# Side-chain substitutions in a minibinder against Moraxella chorismate–pyruvate lyase

A leucine on one helix of Moraxella chorismate–pyruvate lyase marks the site examined here. The surrounding surface includes a tyrosine and a methionine on strands, a short loop, and a lysine on a helix.

Target sequence: MPMDEILDHLPPKLADFVFTQGSLTARLEAHSKKPLKVEIIYQGYQPLTFAQKSQLGLPPNRPQMAWVRSVKLYGDTDAWVLAKSIFPLSSLTGSLARLKALGATPIGYVLFKKRQQLPLKRHFYRYDGQIGRQTVYDINGRKILIDELFLAAFQASLDQ

Starting binder sequence: MTADEIENTFQYIAVTLFDALKNNETIPKKTLASWLAFVNEYAEHFPPELIAIVKQLFAKLSKR

In silico complex, binder last:
């Protein structure tokens, strides 16, 4: 699917969030008017997939472990965003090593706390009719991948 | 071994153990013993919680 078609006919209110620079968490909380609830689906070490290595600019034929965290973010009774954070083992040094200990804290609170982090690159996709974005950040030479899928309940909350 | 060789070897071992467990595959016992010796020798080069996880994978695969 061409990228232009993925982004065409995106409802304007949803587009505001999908194209947000900086902290999506802060924008979502402004909409919900309360702190997001975080449900941890999975966190732990697992191998990077071929696609993940490609997006991170890592050699596809070299194995690499990553710390992976998958959460649902709730601004209401239903989940609004499925978020996945992927930290290659080589990126888990210095200040970024602390990101393994997030617990119920949205990564946006930590990642954007002191300054705005600009995306190195961002790719959009559709899954089951829902829009998602994959963002690579380069934090002092250490790349991380953040995947955010905007769920149907979020679109419904915008239509209210 | 150089730091790069240690890193690459550990990454290869860890991913191979993980994939073998996930896919219900076996690894020869001599290979597991050799890899465990490597991991024990260079454990201080890696996060302790990752070393613990990798050792659990060795234990699970050794039971097959």
């Amino acid at each position: 699917m061409p990228m232009d078609e993925i982004l065409d006919h995106l409802p304007p209110k949803l587009a505001d969030f999908v194209f947000t620079q900086g902290s999506l968490t802060a924008r979502l909380e402004a909409h919900s008017k309360k702190p997001l609830k975080v449900e941890i689906i999975y966190q732990g070490y697992q191998p990077l997939t071929f696609a993940q290595k490609s997006q991170l600019g890592l050699p596809p034929n070299r194995p690499q472990m990553a710390w992976v965290r998958s959460v649902k973010l709730y601004g209401d009774t239903d989940a609004w965003v499925l978020a996945k954070s992927i930290f290659p083992l080589s990126s888990l040094t210095g200040s970024l090593a602390r990101l393994k200990a997030l617990g119920a804290t949205p990564i946006g609170y930590v990642l954007f706390k002191k300054r705005q982090q600009l995306p190195l690159k961002r790719h959009f996709y559709r899954y089951d009719g829902q829009i998602g974005r994959q963002t690579v950040y380069d934090i002092n030479g250490r790349k991380i991948l953040i995947d955010e899928l905007f769920l149907a309940a979020f679109q419904a909350s915008l239509d209210q | 071994m150089t730091a790069d060789e240690i890193e690459n070897t550990f990454q290869y071992i860890a991913v191979t153990l993980f994939d073998a467990l996930k896919n219900n595959e076996t690894i020869p016992k001599k290979t597991l013993a050799s890899w465990l010796a490597f991991v024990n020798e260079y454990a201080e080069h890696f996060p302790p919680e990752l070393i613990a996880i990798v050792k659990q994978l060795f234990a699970k695969l050794s039971k097959r």

All structures and outcomes below are computed predictions, and none has been checked by experiment.

In the 64-residue starting design, helix 1 lies against the target's Pro47, Pro63, Gln64, Met65 and Leu89. A binder loop also meets Leu89, while helix 3 reaches the target's Tyr45, Leu89 and Lys100. Each round makes one substitution in the best design so far, called the incumbent.

## Round 1: Q11N

Binder Gln11, on helix 1, rests against target Gln64 and Leu89 and hydrogen-bonds to the backbone of target Met65. Swapped into the incumbent, Q11N greatly boosts predicted binding and is carried forward.

Asn11 keeps the backbone bond, leaves Leu89 and, in this model, also hydrogen-bonds to Gln64. An amide shorter by one methylene probably suits the distance to the target's backbone better.

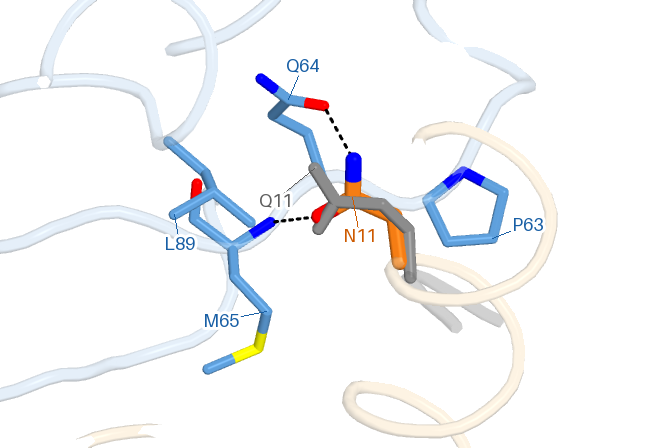
Q11N is shown with the old side chain in gray, the new one in orange, and target Pro63, Gln64, Met65 and Leu89 in blue. Each close-up shows one of several predicted models, with close polar atoms joined by dashes; the description keeps to bonds found in a majority of the models.

## Round 2: E49M

Binder Glu49, on helix 3, lies against target Tyr45, hydrogen-bonds to it and forms a salt bridge with target Lys100. For the binder carrying E49M, the modelled association is strongly disfavored relative to the incumbent, so Glu49 stays.

The variant cannot be placed reliably on the target. Methionine has no carboxylate to engage the tyrosine and lysine, which likely explains the loss.

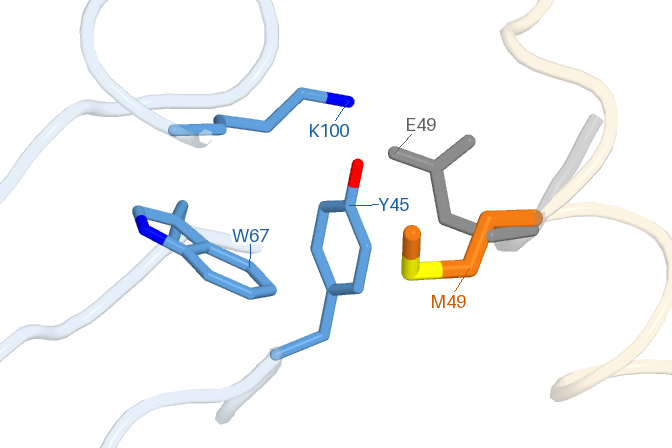
E49M is laid onto the earlier design's pose, beside target Tyr45, Trp67 and Lys100.

## Round 3: F10S

Binder Phe10, on helix 1, sits against target Leu89. F10S seems to hurt predicted binding and is set aside.

Ser10 makes no lasting contact. Binder Glu7 gains a hydrogen bond to target Ser90, but binder Phe46 leaves Leu89 and binder Glu49 loses its hydrogen bond to target Tyr45. A small polar side chain presumably cannot cover the leucine as the phenyl ring does.

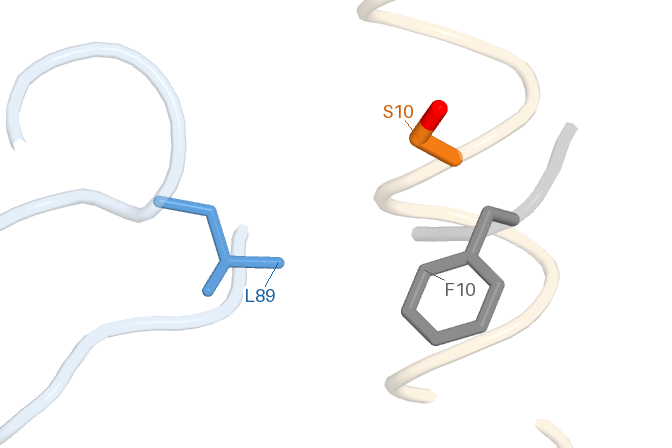
F10S is shown next to target Leu89.

## Round 4: V15W

Binder Val15, on helix 1, nestles among target Pro47, Pro63, Gln64 and Met65. In silico, the V15W variant's affinity declines sharply relative to the incumbent, and valine is retained.

No dependable bound arrangement emerges. The indole is probably too large for the space that valine occupies.

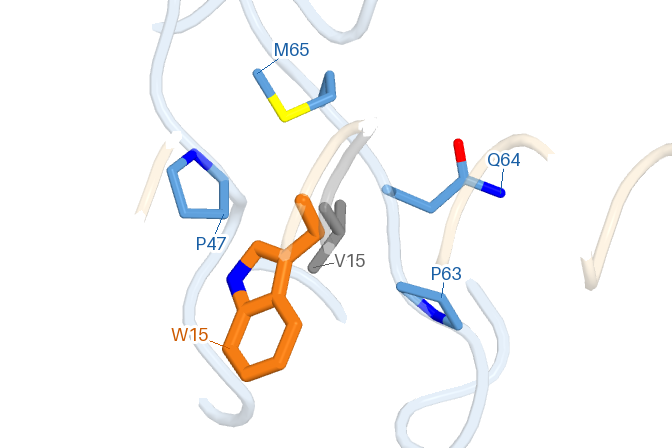
V15W is shown among target Pro47, Pro63, Gln64 and Met65.

## Round 5: V15M

V15M puts a flexible, unbranched chain in place of the same binder valine, which touches target Pro47 and the stretch from Pro63 to Met65. Against the incumbent, predicted binding is far weaker, and the variant is dropped.

The complex is again too uncertain for contacts to be assigned. Hydrophobic character alone appears insufficient, and methionine may simply be too long.

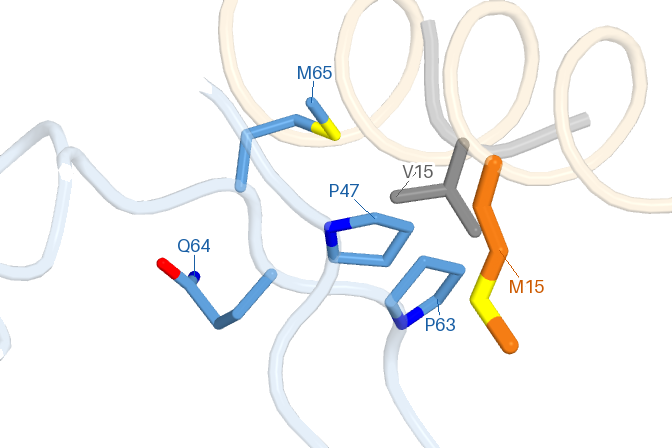
V15M is shown with target Pro47, Pro63, Gln64 and Met65.

## Round 6: P47M

The binder's own Pro47, in the loop before helix 3, touches target Leu89. Introduced into the incumbent, P47M impairs predicted binding and is not kept.

Binder Met47 lies against target Lys100 instead. Binder Phe18 trades target Met65 for Gln46, binder Ile53 reaches target Tyr45, and binder Phe46 loses Leu89. Proline's rigidity may hold the loop in a shape that covers the leucine.

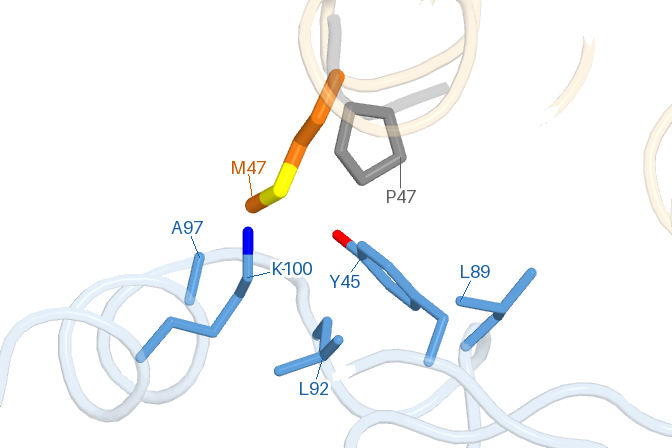
P47M is shown with target Tyr45, Leu89, Leu92, Ala97 and Lys100.

## Round 7: E49D

E49D shortens the binder's acidic side chain that engages target Tyr45 and Lys100. For the binder carrying it, the computed association is favored over the incumbent, and Asp49 is carried forward with Asn11.

Asp49 preserves the packing, the hydrogen bond and the salt bridge, while binder Ile53 now also meets Tyr45. The shorter chain may let helix 3 settle closer without sacrificing the charge pairing.

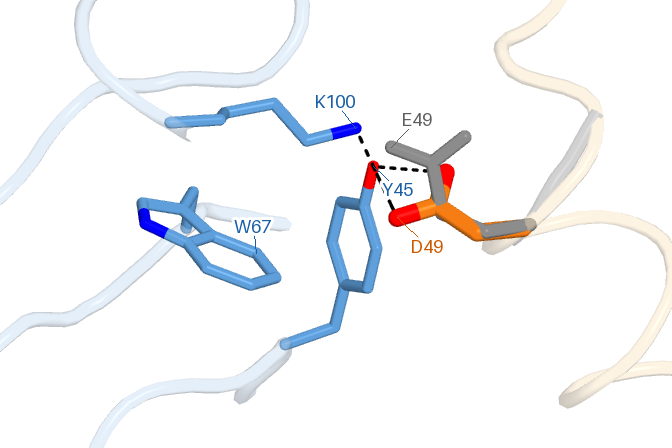
E49D is shown beside target Tyr45, Trp67 and Lys100.

## Round 8: D19I

Binder Asp19, on helix 1, only grazes target Pro47. D19I seems not to matter for predicted binding, and the incumbent stands.

Ile19 finds no consistent partner on the target. The position apparently lies at the rim, where neither the charge nor a hydrophobic replacement contributes much.

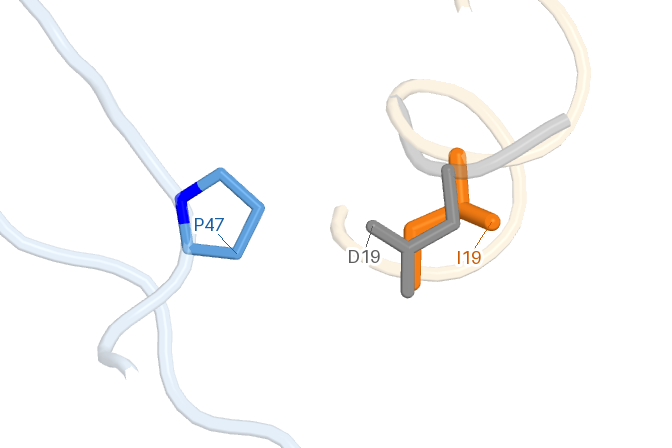
D19I is shown near target Pro47.

## Round 9: V15A

V15A trims the binder valine that contacts target Pro47, Pro63, Gln64 and Met65. In silico, affinity declines relative to the incumbent, so Val15 remains.

Of these partners, Ala15 keeps only Pro47. Binder Asn11 gains a hydrogen bond to Gln64 and binder Tyr12 reaches Pro63, without making up the difference. Alanine probably underfills the space, a smaller penalty than overfilling it with tryptophan or methionine.

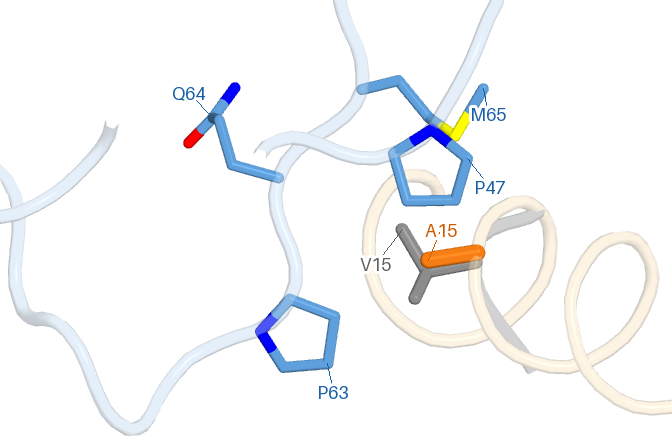
V15A is shown among target Pro47, Pro63, Gln64 and Met65.

## Round 10: F10Y

F10Y adds a hydroxyl to the binder ring that rests on target Leu89. Compared with the incumbent, modelled binding is far weaker, and Phe10 stays.

Tyr10 still touches Leu89, so the contacts do not explain the loss. One possibility is that the hydroxyl is partly buried without a hydrogen-bonding partner.

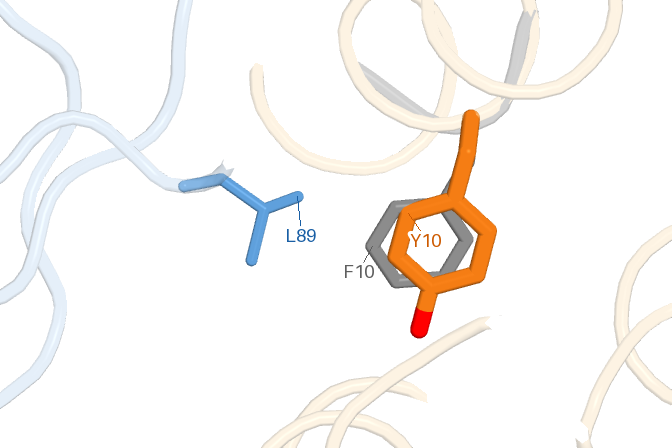
F10Y is shown beside target Leu89.

## Round 11: D49L

Binder Asp49 hydrogen-bonds to target Tyr45 and pairs with target Lys100. Swapped into the incumbent, D49L severely impairs predicted binding and is discarded.

The variant has no reliable placement on the target. Leucine resembles aspartate in shape but is nonpolar, so this result, together with E49M, suggests that the position needs the carboxylate.

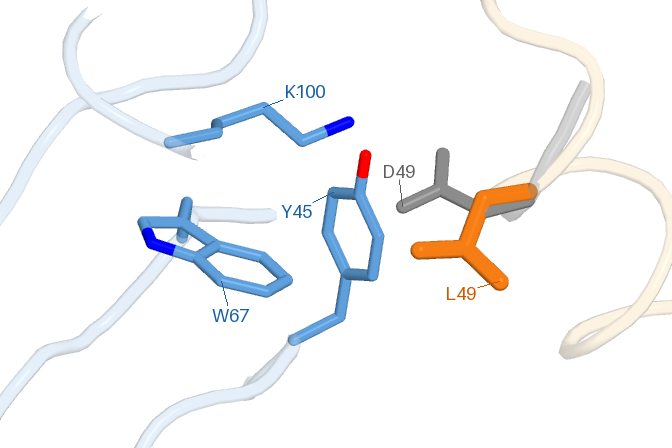
D49L is laid onto the earlier design's pose, with target Tyr45, Trp67 and Lys100.

## Round 12: N11F

Binder Asn11 lies against target Gln64 and hydrogen-bonds to the backbone of target Met65. For the binder carrying N11F, the predicted association is strongly disfavored relative to the incumbent, which keeps its place.

Phe11 touches target Pro63, Met65 and Leu89 but cannot make the hydrogen bond. Binder Asp4 gains a salt bridge with target Arg62, while binder Glu7, Phe10 and Val15 lose target Ser90, Leu89 and Gln64, respectively. The ring appears to push helix 1 out of position.

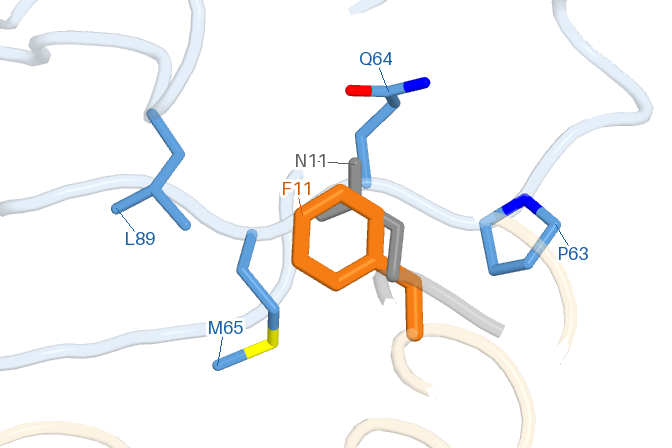
N11F is shown with target Pro63, Gln64, Met65 and Leu89.

## Round 13: N11Y

N11Y places a phenol where the binder's amide meets target Gln64 and the Met65 backbone. In silico, affinity falls steeply relative to the incumbent, and Asn11 is retained.

Tyr11 reproduces the contacts of Phe11, with the same gains and losses along helix 1. Its hydroxyl does not restore the backbone bond, probably because it sits too far out on a bulky ring.

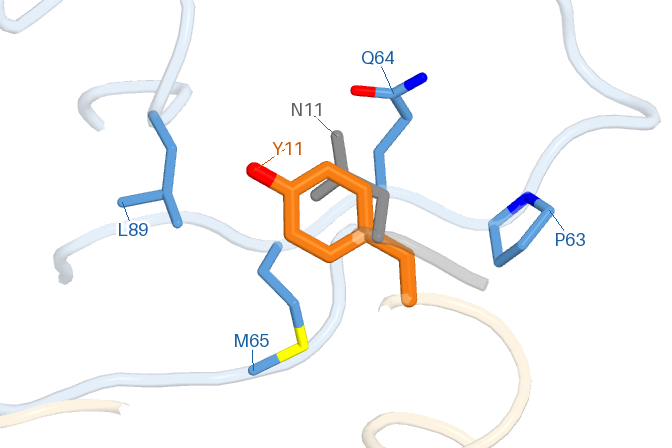
N11Y is shown beside target Pro63, Gln64, Met65 and Leu89.

## Round 14: S34A

Binder Ser34, on helix 2, has no persistent contact with the target. S34A seems to make no difference to computed binding and is not adopted.

Ala34 likewise stays clear of the target, as expected for a modest change outside the interface.

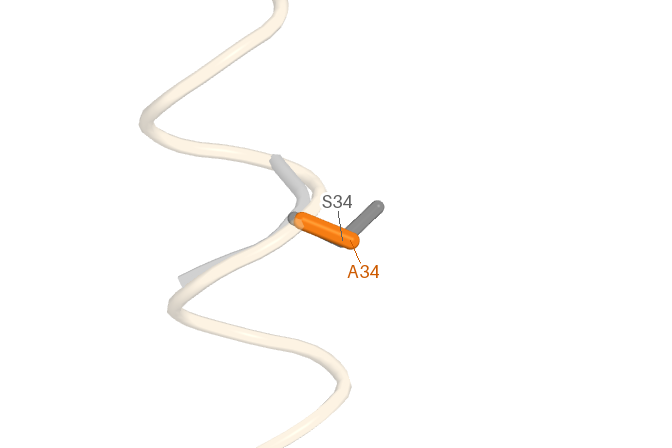
S34A is shown with no target residue near enough to be drawn.

## Round 15: F46A

F46A removes the ring of binder Phe46, a loop residue that leans on target Leu89. Against the incumbent, predicted binding is far weaker, so the ring stays.

Ala46 has no stable contact. Binder Phe10 and Pro47 also leave Leu89, and binder Asp49 no longer rests against target Tyr45. Binder Asp4, Glu7 and Pro47 form new interactions with target Arg62, Ser90 and Thr93, respectively. So wide a rearrangement suggests that Phe46 organizes the hydrophobic cluster around Leu89.

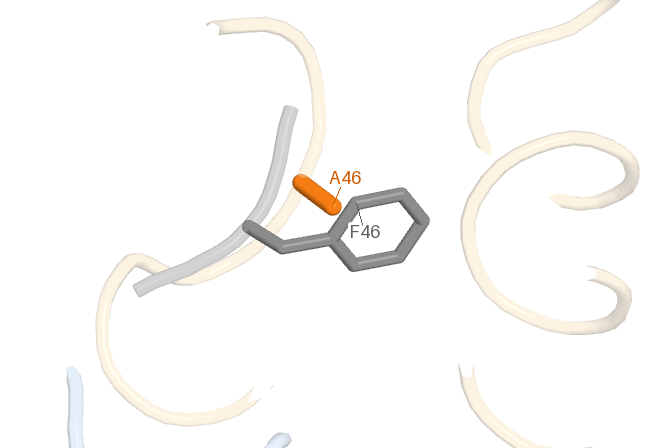
F46A is shown with the old binder laid onto the new pose and no target residue close enough to be drawn.

## Round 16: N11S

N11S puts a smaller polar group in place of the binder asparagine that contacts target Gln64 and the Met65 backbone. Introduced into the incumbent, it greatly impairs modelled binding and is set aside.

Ser11 merely brushes target Pro63, Gln64, Met65 and Leu89, and the hydrogen bond is gone. Serine is probably too short, implying that reach matters here as well as polarity.

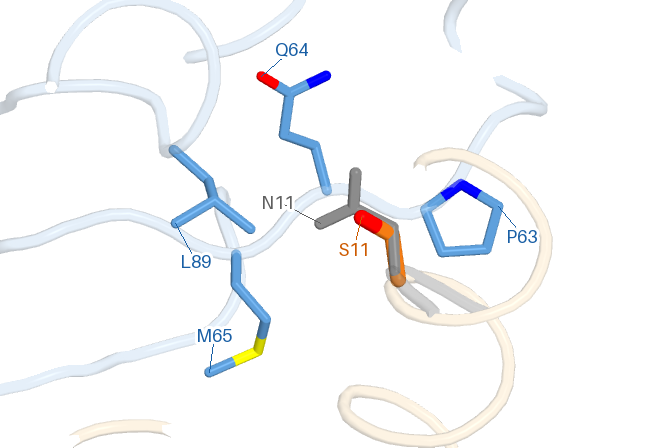
N11S is shown among target Pro63, Gln64, Met65 and Leu89.

## Round 17: E7F

Binder Glu7, early in helix 1, touches target Ser90. For the binder carrying E7F, the predicted association is favored over the incumbent, and Phe7 is carried forward with Asn11 and Asp49.

Phe7 keeps the Ser90 contact and extends to target Gln64 and Leu89. The ring likely enlarges the nonpolar cover over the leucine.

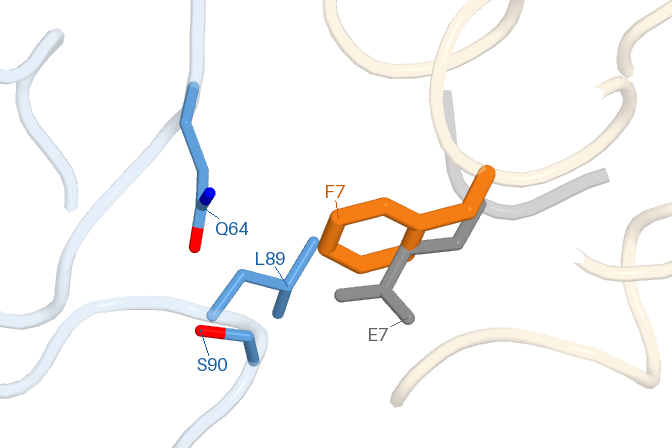
E7F is shown with target Gln64, Leu89 and Ser90.

## Round 18: I53E

Binder Ile53, on helix 3, lies against target Tyr45. In silico, the I53E variant's affinity is on par with the incumbent, which remains unchanged.

Glu53 only skims the tyrosine. The isoleucine contact therefore seems to contribute little, and is unlikely by itself to explain the earlier gain from E49D.

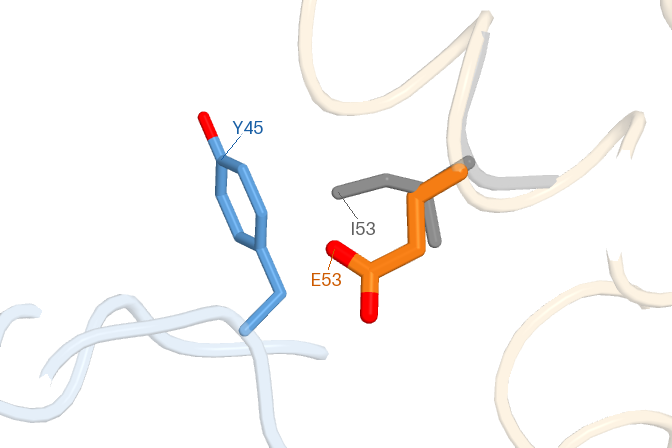
I53E is shown next to target Tyr45.

## Round 19: F7I

F7I exchanges the binder ring spanning target Gln64, Leu89 and Ser90 for a branched aliphatic chain. Compared with the incumbent, computed binding is weaker, and Phe7 is kept.

Ile7 makes no sustained contact, although binder Asn11 gains a hydrogen bond to Gln64. The advantage of phenylalanine probably depends on its reach and flat face, beyond hydrophobicity alone.

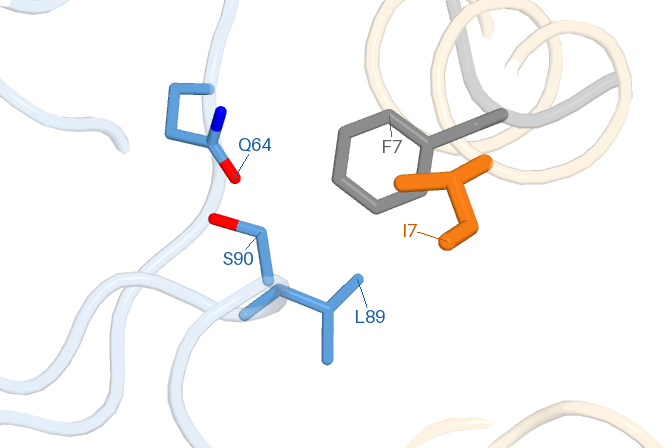
F7I is shown beside target Gln64, Leu89 and Ser90.

## The top-ranked design

The best design overall is the variant from round 17, which carries E7F, Q11N and E49D. Its predicted binding is far better than that of the starting design, and its interface is modelled with confidence.

Final binder sequence: MTADEIFNTFNYIAVTLFDALKNNETIPKKTLASWLAFVNEYAEHFPPDLIAIVKQLFAKLSKR

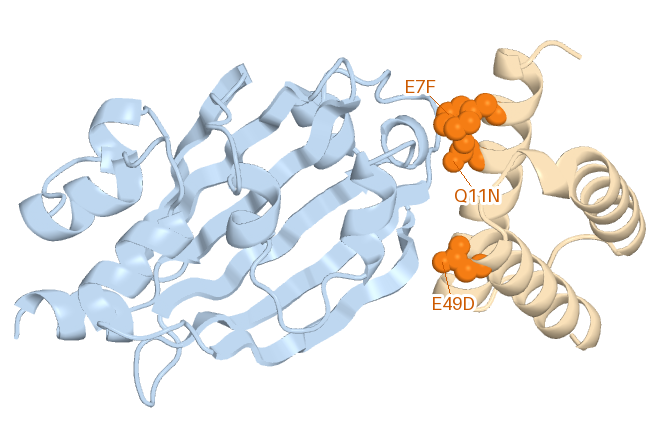
The whole final complex is shown with the target in pale blue, the binder in pale orange, and the side chains changed by E7F, Q11N and E49D as orange spheres.

## What this target wants from a binder

Around target Leu89, the predictions favor a nonpolar cluster of binder Phe7, Phe10, Phe46 and Pro47. Phenylalanine outranks glutamate and isoleucine at position 7, serine and tyrosine at 10, and alanine at 46, while proline outranks methionine at 47. Binder Leu50 also joins this cluster, but its role is untested, as are those of binder Ala14 and Phe18 against target Met65.

Along target Pro63 to Met65, the predictions favor closely matched size. Binder position 11 does best with asparagine, whose amide reaches the Met65 backbone, and glutamine, serine, phenylalanine and tyrosine all fare much worse. Position 15 does best with valine, and the larger replacements cost more than alanine.

At target Tyr45 and Lys100, the predictions favor a carboxylate at binder position 49, with aspartate ahead of glutamate. Binder positions 19, 34 and 53 appear indifferent to the one substitution tried at each. The changes to avoid, according to these models, are stripping the rings from around target Leu89, adding a hydroxyl to binder Phe10, crowding or underfilling positions 11 and 15, and making position 49 hydrophobic.